A minibinder against the regulatory protein VirG

The target was the regulatory protein VirG, with the sequence: MKTTVAIVDDEEHLREAVAEYLELQGFDVLSYRNAQVFREESVGKAIDVAILDIAMPGEDGLSLARFIRKTRQTGIIMATAAGRPIDRIVGLEIGADDYLVKPYELRELLARIKSVLRRVKAAPANGQATAPQAVLQEGRSLKFGTLTLDLDARRLVDAAGAPIDLTAMEFDLLQALATRPNRVLSRGQLQEFAHGRSADESDRSIDIRVTRLRKKIEPDAEHPRFIKTVRGEGYVFVPNGA

The starting binder, 71 residues long, was: SGEAMEFFREPRLRRLREELERKASPEQFQYMMLYLDVKVLRAKMEGRSREEIEAMLERLLRENIEEVENQ

In silico complex, binder last:
């Protein structure tokens, strides 16, 4: 059963290269030259991941991402131009699952699509009655406070076993921190560990991700127990919350 | 480096690539090269000969040059 990827980008050669490459990798690909065509022609089509160019004529990719987030359960990867860090920040605030800086390598795009899909496949729909049966499978997990981080299923659950929704970027950041407990990690190290190597990520991007993650995992995000700031050095994960 | 890079040792293809690079914007050139890389990958997976791939690349490079010239 093939996974469907949509690409929305006004640059014809990029759009065609992505579509052909992903088809060779076993995906079904739907191509849209702009947001209007996407809105009109995607109706009734299941899309597992959408790759959205931010800087499109007419409706921009950020506006389209908000629409997709409201109307679909689709993973969102934003593509932004080099030198546009504000667009990445806004994309993170919308809750995009990942981002890329153009021009990007197709192998990098593929890896990020697979990472987003692992989150979707590993995190069954909320309210699924068979969640206890899935717990009977062996897996790697890490506990801190009342929370359990399941590395194999790529999900975070509370004490009652209810899922705490994390984007792929938030999960990757938590995994990078939690698998290296009590170790101060610089912003550069976090960029490398959470997404592989990306030379274009800024320190502000990491700070925003930490802020968003704290809101979801800390009992009081303004007085964090687990993800602590080490002034001038970076962040440290303290699983025992002192 | 991409799949097409090895074929630019051929002087005819190298000259076309250089012409495209001079005429296209840096961003256009990058996307056009990415497209060529994927076309070469597909041709190799289909078992096309080196001569067939070189002919394809020459055609696509000339088409891209014409596209840029008609902007």
């Amino acid at each position: 059963m093939k996974t469907t990827v949509a690409i929305v980008d006004d640059e014809e050669h990029l759009r065609e290269a992505v579509a052909e490459y992903l088809e060779l990798q076993g995906f079904d690909v739907l191509s849209y030259r702009n947001a209007q065509v996407f809105r009109e022609e995607s109706v009734g089509k299941a899309i597992d991941v959408a790759i959205l160019d931010i800087a499109m004529p007419g409706e921009d990719g950020l506006s389209l991402a908000r629409f997709i987030r409201k109307t679909r359960q689709t993973g969102i990867i934003m593509a932004t131009a080099a030198g546009r860090p504000i667009d990445r920040i806004v994309g993170l605030e919308i809750g995009a699952d990942d981002y890329l800086v153009k021009p990007y390598e197709l192998r990098e795009l593929l890896a990020r699509i697979k990472s987003v899909l692992r989150r979707v496949k590993a995190a069954p729909a909320n309210g699924q009655a068979t969640a206890p049966q899935a717990v009977l499978q062996e897996g790697r997990s890490l506990k801190f406070g009342t929370l359990t981080l399941d590395l194999d299923a790529r999900r975070l659950v509370d004490a009652a076993g209810a899922p705490i929704d994390l984007t792929a970027m938030e999960f990757d950041l938590l995994q990078a921190l939690a698998t290296r407990p009590n170790r101060v990690l610089s912003r550069g190290q976090l960029q490398e560990f959470a997404h592989g190597r990306s030379a274009d990520e800024s320190d502000r991007s990491i700070d925003i991700r930490v802020t968003r993650l704290r809101k979801k995992i800390e009992p009081d995000a303004e007085h964090p127990r687990f993800i602590k700031t080490v002034r001038g050095e970076g962040y440290v994960f303290v699983p025992n919350g002192a | 480096s991409g799949e097409a890079m090895e074929f630019f040792r051929e002087p005819r293809l190298r000259r076309l690539r250089e012409e495209l690079e001079r005429k296209a914007s840096p961003e256009q050139f990058q996307y056009m090269m990415l497209y060529l890389d994927v076309k070469v990958l597909r041709a190799k997976m289909e078992g096309r000969s080196r001569e067939e791939i070189e002919a394809m690349l020459e055609r696509l490079l000339r088409e891209n040059i014409e596209e840029v010239e008609n902007q």

The site centred on a target helix bearing acidic E12, E16 and E20, the histidine H13, and the largely nonpolar L14, A17, Y21 and L24. Target E11, K102, P103 and L106 lay nearby. The binder set its third helix along this surface, while its fourth approached target E12 and H13.

All structures and effects described here were computed by predicting and comparing complexes, and none was measured. Each step made one mutation in the parent, the best design up to that point.

The first step, K39→E, changed a third-helix lysine that lay against target E20 and formed a salt bridge with it. The variant was predicted to be a far weaker binder than the parent. It could not be placed reliably on the target, probably because an attractive ion pair had given way to two repelling carboxylates.

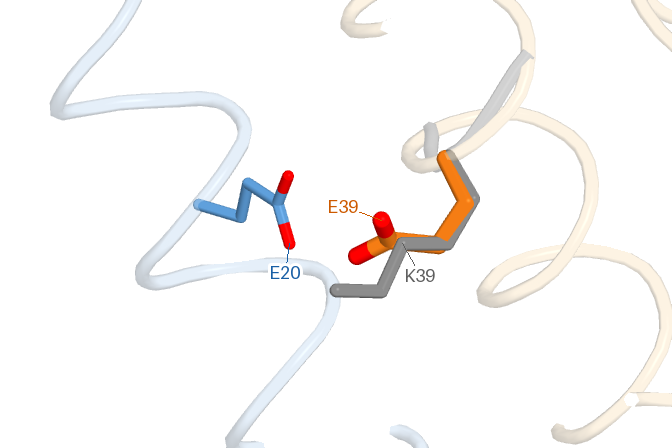
K39→E laid onto the parent's pose near target E20, with the old side chain in gray, the new one in orange and the target in blue. Each close-up shows one of several predicted models, with close polar atoms joined by dashes; the text goes by what most predictions agree on, which may be fewer bonds.

Y31→F removed the hydroxyl from a third-helix tyrosine that touched target E11 and L14. Its effect was to reduce predicted binding. No dependable arrangement of the complex emerged. The hydroxyl may have suited the polar surroundings of E11, although the parent showed no hydrogen bond there.

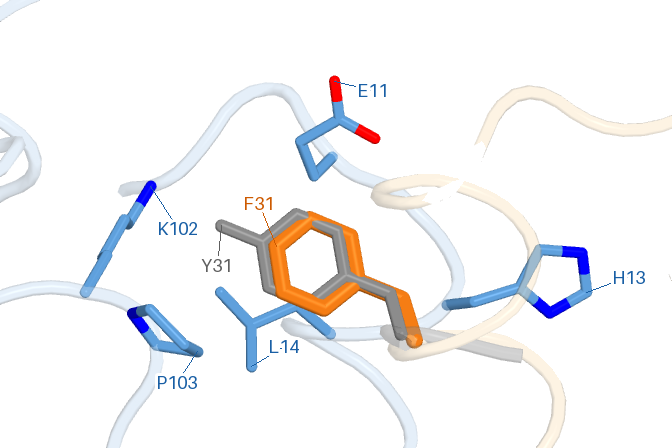
Y31→F among target E11, H13, L14, K102 and P103.

E10→N neutralized a binder loop residue that had no lasting contact with the target. Predicted affinity was essentially unaltered. The asparagine also stayed clear of the interface, which likely explained the indifference.

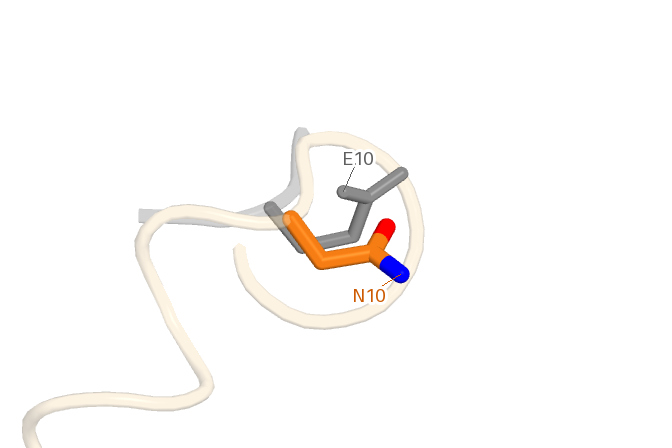
E10→N, with no target residue near enough to be drawn.

L34→F enlarged a third-helix leucine that rested on target A17 and L106. According to the model, this probably lowered affinity a great deal. The binder's position became uncertain, suggesting that the rigid ring did not fit the space the leucine had filled.

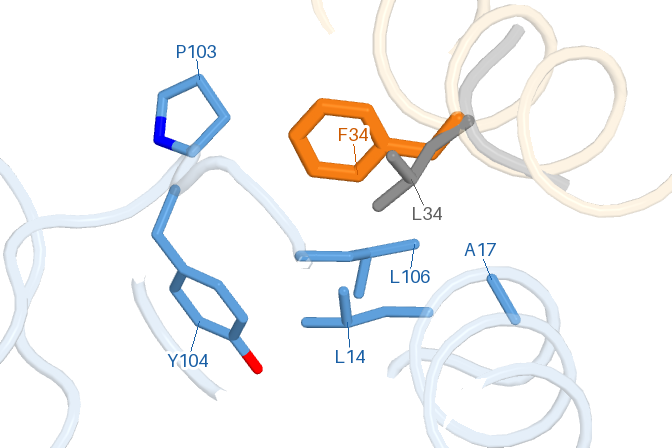
L34→F among target L14, A17, P103, Y104 and L106.

E67→R reversed the charge of a fourth-helix glutamate lying close to the similarly charged target E12. Applied to the parent, it was about neutral for computed binding. The arginine leaned on target H13 and hydrogen-bonded to it. These contacts looked favorable and did not explain the lack of gain.

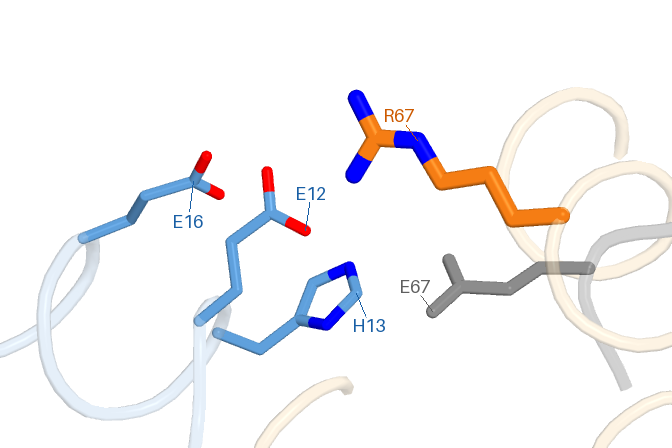
E67→R beside target E12, H13 and E16.

N64→H replaced a fourth-helix asparagine that hydrogen-bonded to target H13. The variant was predicted to bind neither more nor less strongly than the parent. The new histidine packed against H13, which gained a hydrogen bond from binder E67 but lost contact with binder Y35. The gains and losses may have cancelled.

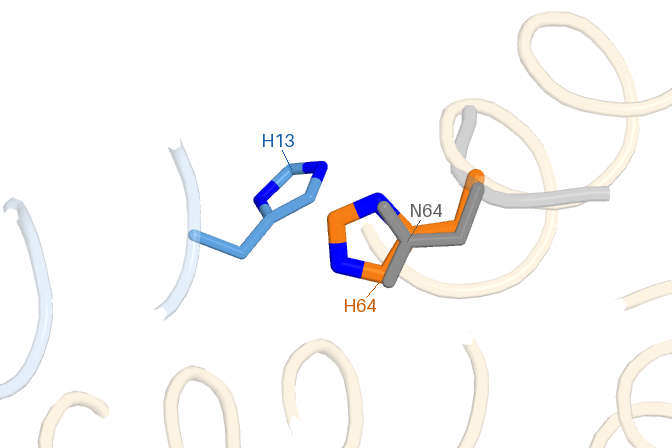
N64→H beside target H13.

Y35→F took the hydroxyl from a third-helix tyrosine lying across target H13, E16 and A17. In essence, it left modelled binding as it was. The phenylalanine kept only the contact with E16, so the hydroxyl and the other contacts seemed to contribute little in this parent.

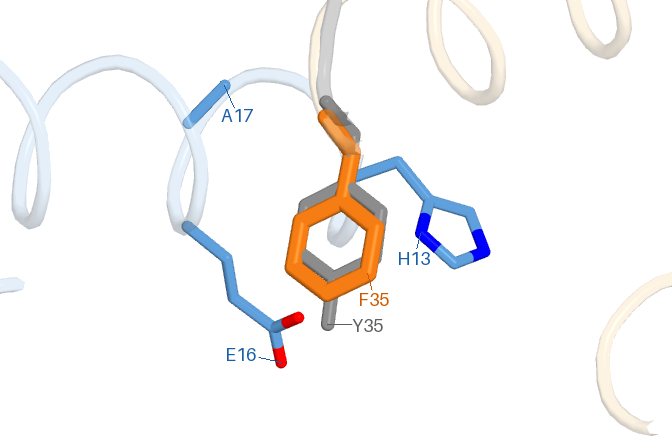
Y35→F beside target H13, E16 and A17.

R42→M altered a third-helix arginine that lay along target E20 and L24 and formed a salt bridge with E20. Predicted affinity was severely compromised, and the complex had no well-defined geometry. Methionine offered a long nonpolar chain but no charge, which pointed to the lost salt bridge as the cause.

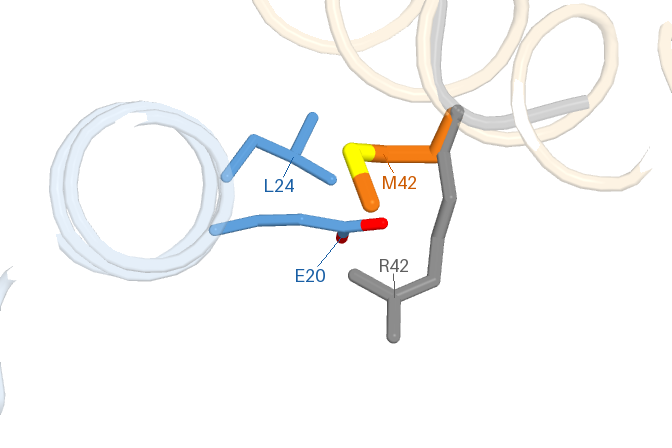
R42→M laid onto the parent's pose, with target E20 and L24.

R42→Q put a neutral amide in place of the same arginine, opposite target E20 and L24. The model indicated that this probably lowered affinity sharply. Again the binder could not be located with confidence. Since neither a nonpolar nor a polar neutral residue had served, the arginine's charge, perhaps together with its reach, appeared to matter.

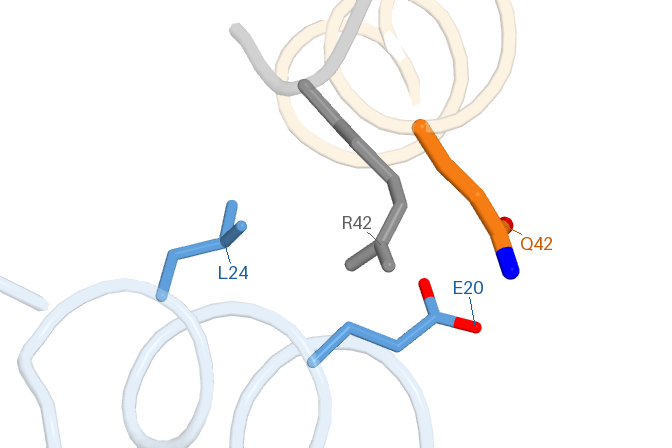
R42→Q beside target E20 and L24.

L41→F introduced a ring where a third-helix leucine met target Y21 and L24. In the parent, this mutation disfavored predicted binding. No trustworthy placement was found, possibly because phenylalanine was too bulky or too rigid to settle beside Y21.

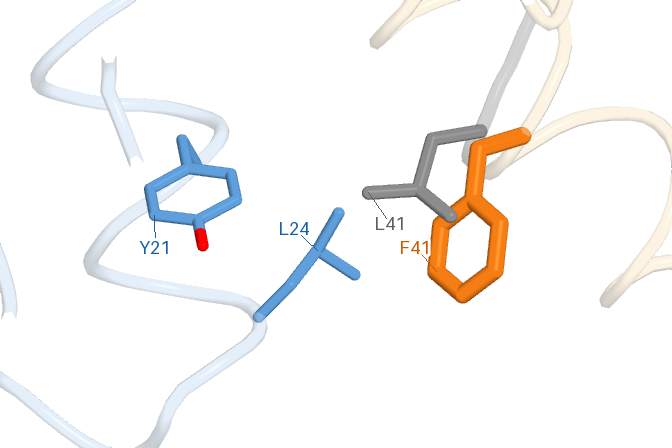
L41→F beside target Y21 and L24.

N64→L was built from a parent that was still the starting design, replacing the asparagine hydrogen-bonded to target H13 with a nonpolar residue of similar size. The variant was predicted to be by far the stronger binder, and it became the parent. The leucine packed against H13, binder E67 gained a hydrogen bond to H13, and binder Y35 lost touch with it. Histidine at position 64 had produced the same pattern without benefit, so the contacts alone did not explain the gain. Leucine may have covered the target's ring at a lower cost in desolvation.

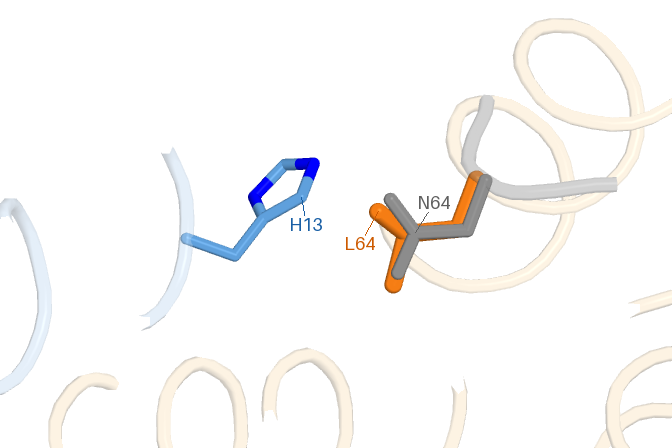
N64→L beside target H13.

L34→K, made in this new parent, put a charge in place of the leucine seated on target A17 and L106. Its effect was to reduce predicted binding greatly. The lysine gave up those contacts and hydrogen-bonded to the backbone of target Y104, which was probably poor compensation for lost packing and a charge in a nonpolar patch.

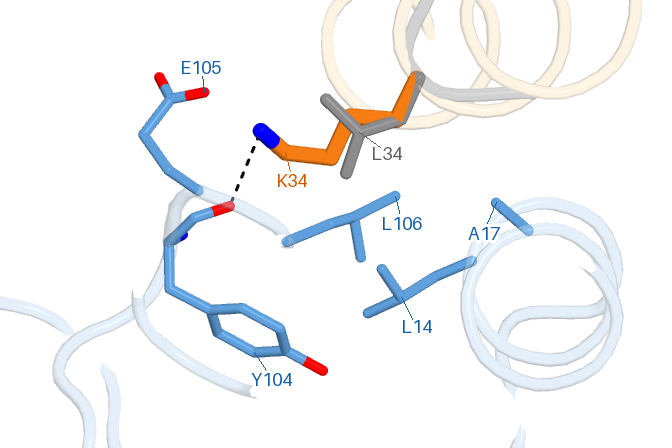
L34→K among target L14, A17, Y104, E105 and L106.

Y35→W enlarged the ring of a tyrosine that by then touched only target E16. Predicted affinity was improved, and the resulting Y35→W/N64→L design became the parent. The tryptophan restored contact with target H13 and hydrogen-bonded to E16. The indole probably suited this spot because it combined a broad packing surface with an NH donor.

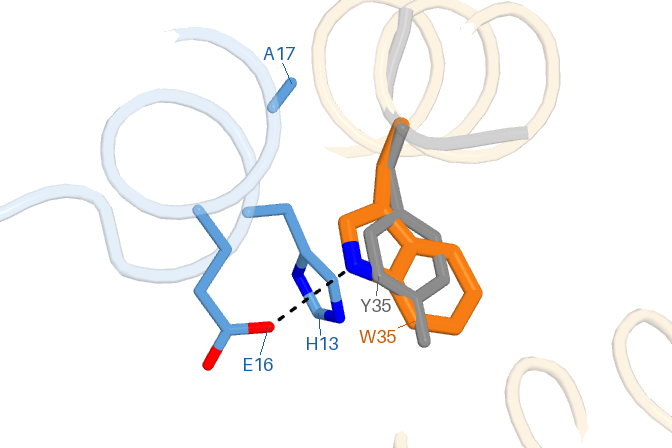
Y35→W beside target H13, E16 and A17.

K39→N shortened and neutralized the lysine that lay against target E20 in a salt bridge. By the model's account, it probably lowered affinity by a wide margin. The asparagine made no persistent contact with the target, apparently lacking both the length and the charge to engage E20.

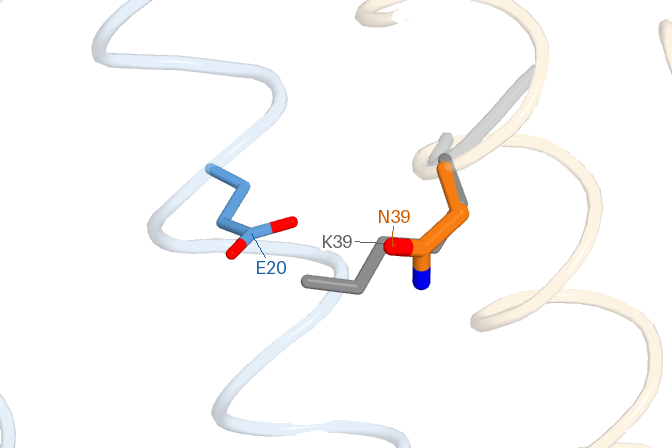
K39→N near target E20.

K39→R exchanged the same lysine, paired with target E20, for another basic residue. Applied to the parent, it disfavored computed binding. The arginine kept the salt bridge but no longer packed against E20. The loss was smaller than with glutamate or asparagine, suggesting that charge mattered most and that the fit of lysine added to it.

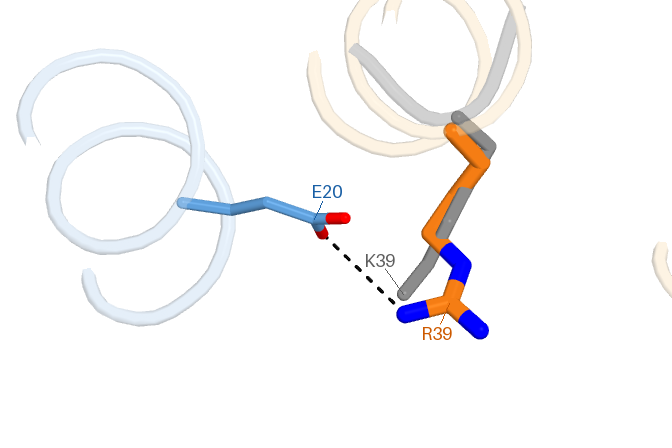
K39→R near target E20.

Y31→R replaced the tyrosine that, in this parent, contacted target E11, L14 and K102. The result was a reduction in predicted binding. The arginine still touched E11 and L14 and formed a salt bridge with E11, but the contact with K102 was gone. Taken with the phenylalanine result, this suggested that the position favored a ring and a hydroxyl together.

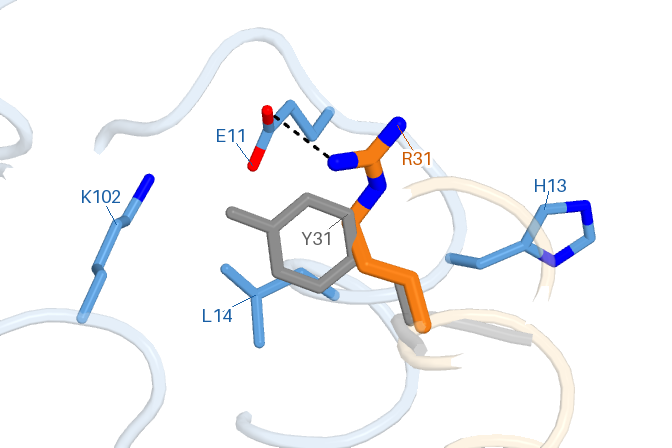
Y31→R among target E11, H13, L14 and K102.

L41→M put an unbranched chain in place of the leucine touching target Y21 and L24. Predicted affinity was about unaltered, and the parent was kept. The methionine contacted only Y21. Its flexibility may have let it fit where phenylalanine had not.

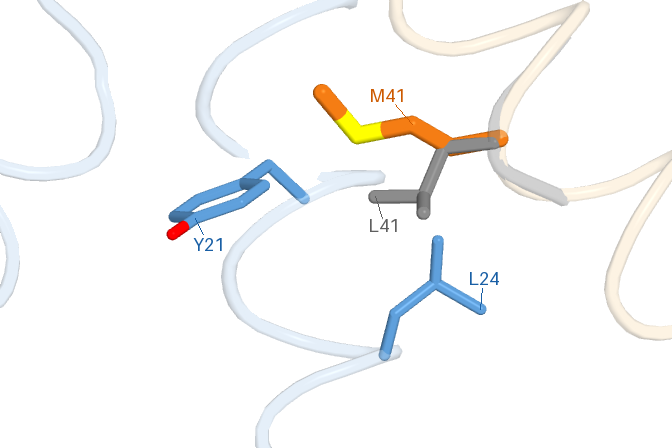
L41→M beside target Y21 and L24.

The best design overall was Y35→W/N64→L, which had a confidently modelled interface and was predicted to bind far better than the starting design. Its sequence was: SGEAMEFFREPRLRRLREELERKASPEQFQYMMLWLDVKVLRAKMEGRSREEIEAMLERLLRELIEEVENQ

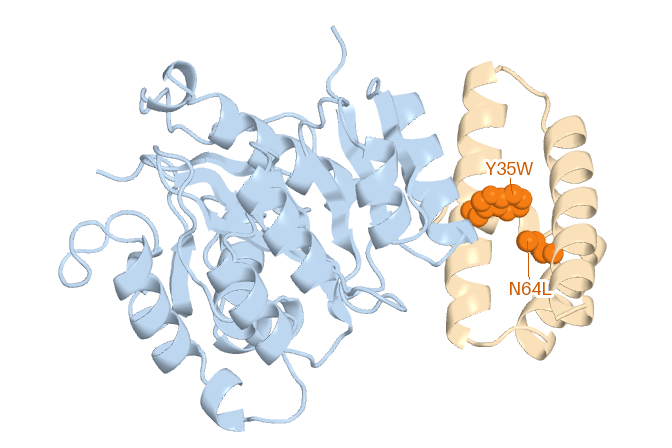
The final complex, with the target in pale blue, the binder in pale orange and the side chains introduced by Y35→W/N64→L as orange spheres.

The predictions favored a binder whose third helix carried most of the interface. Opposite target E20 they favored long, positively charged side chains, lysine at binder position 39 and arginine at 42. Removing or reversing the charge was very costly wherever tried, and even arginine fell short at 39. Against target A17 and L106 they favored leucine at 34, where an aromatic ring or a lysine was best avoided. Beside target Y21 and L24, binder position 41 accepted leucine or methionine but not phenylalanine. At position 31, over target E11, L14 and K102, tyrosine was preferred to phenylalanine and arginine. Binder Q30, M32, V38 and M45 also touched the target but were never varied.

Around target H13, the predictions favored nonpolar cover, with leucine at binder position 64 in preference to asparagine or histidine. With that leucine in place, they favored tryptophan at 35, which could lie against H13 while hydrogen-bonding to target E16.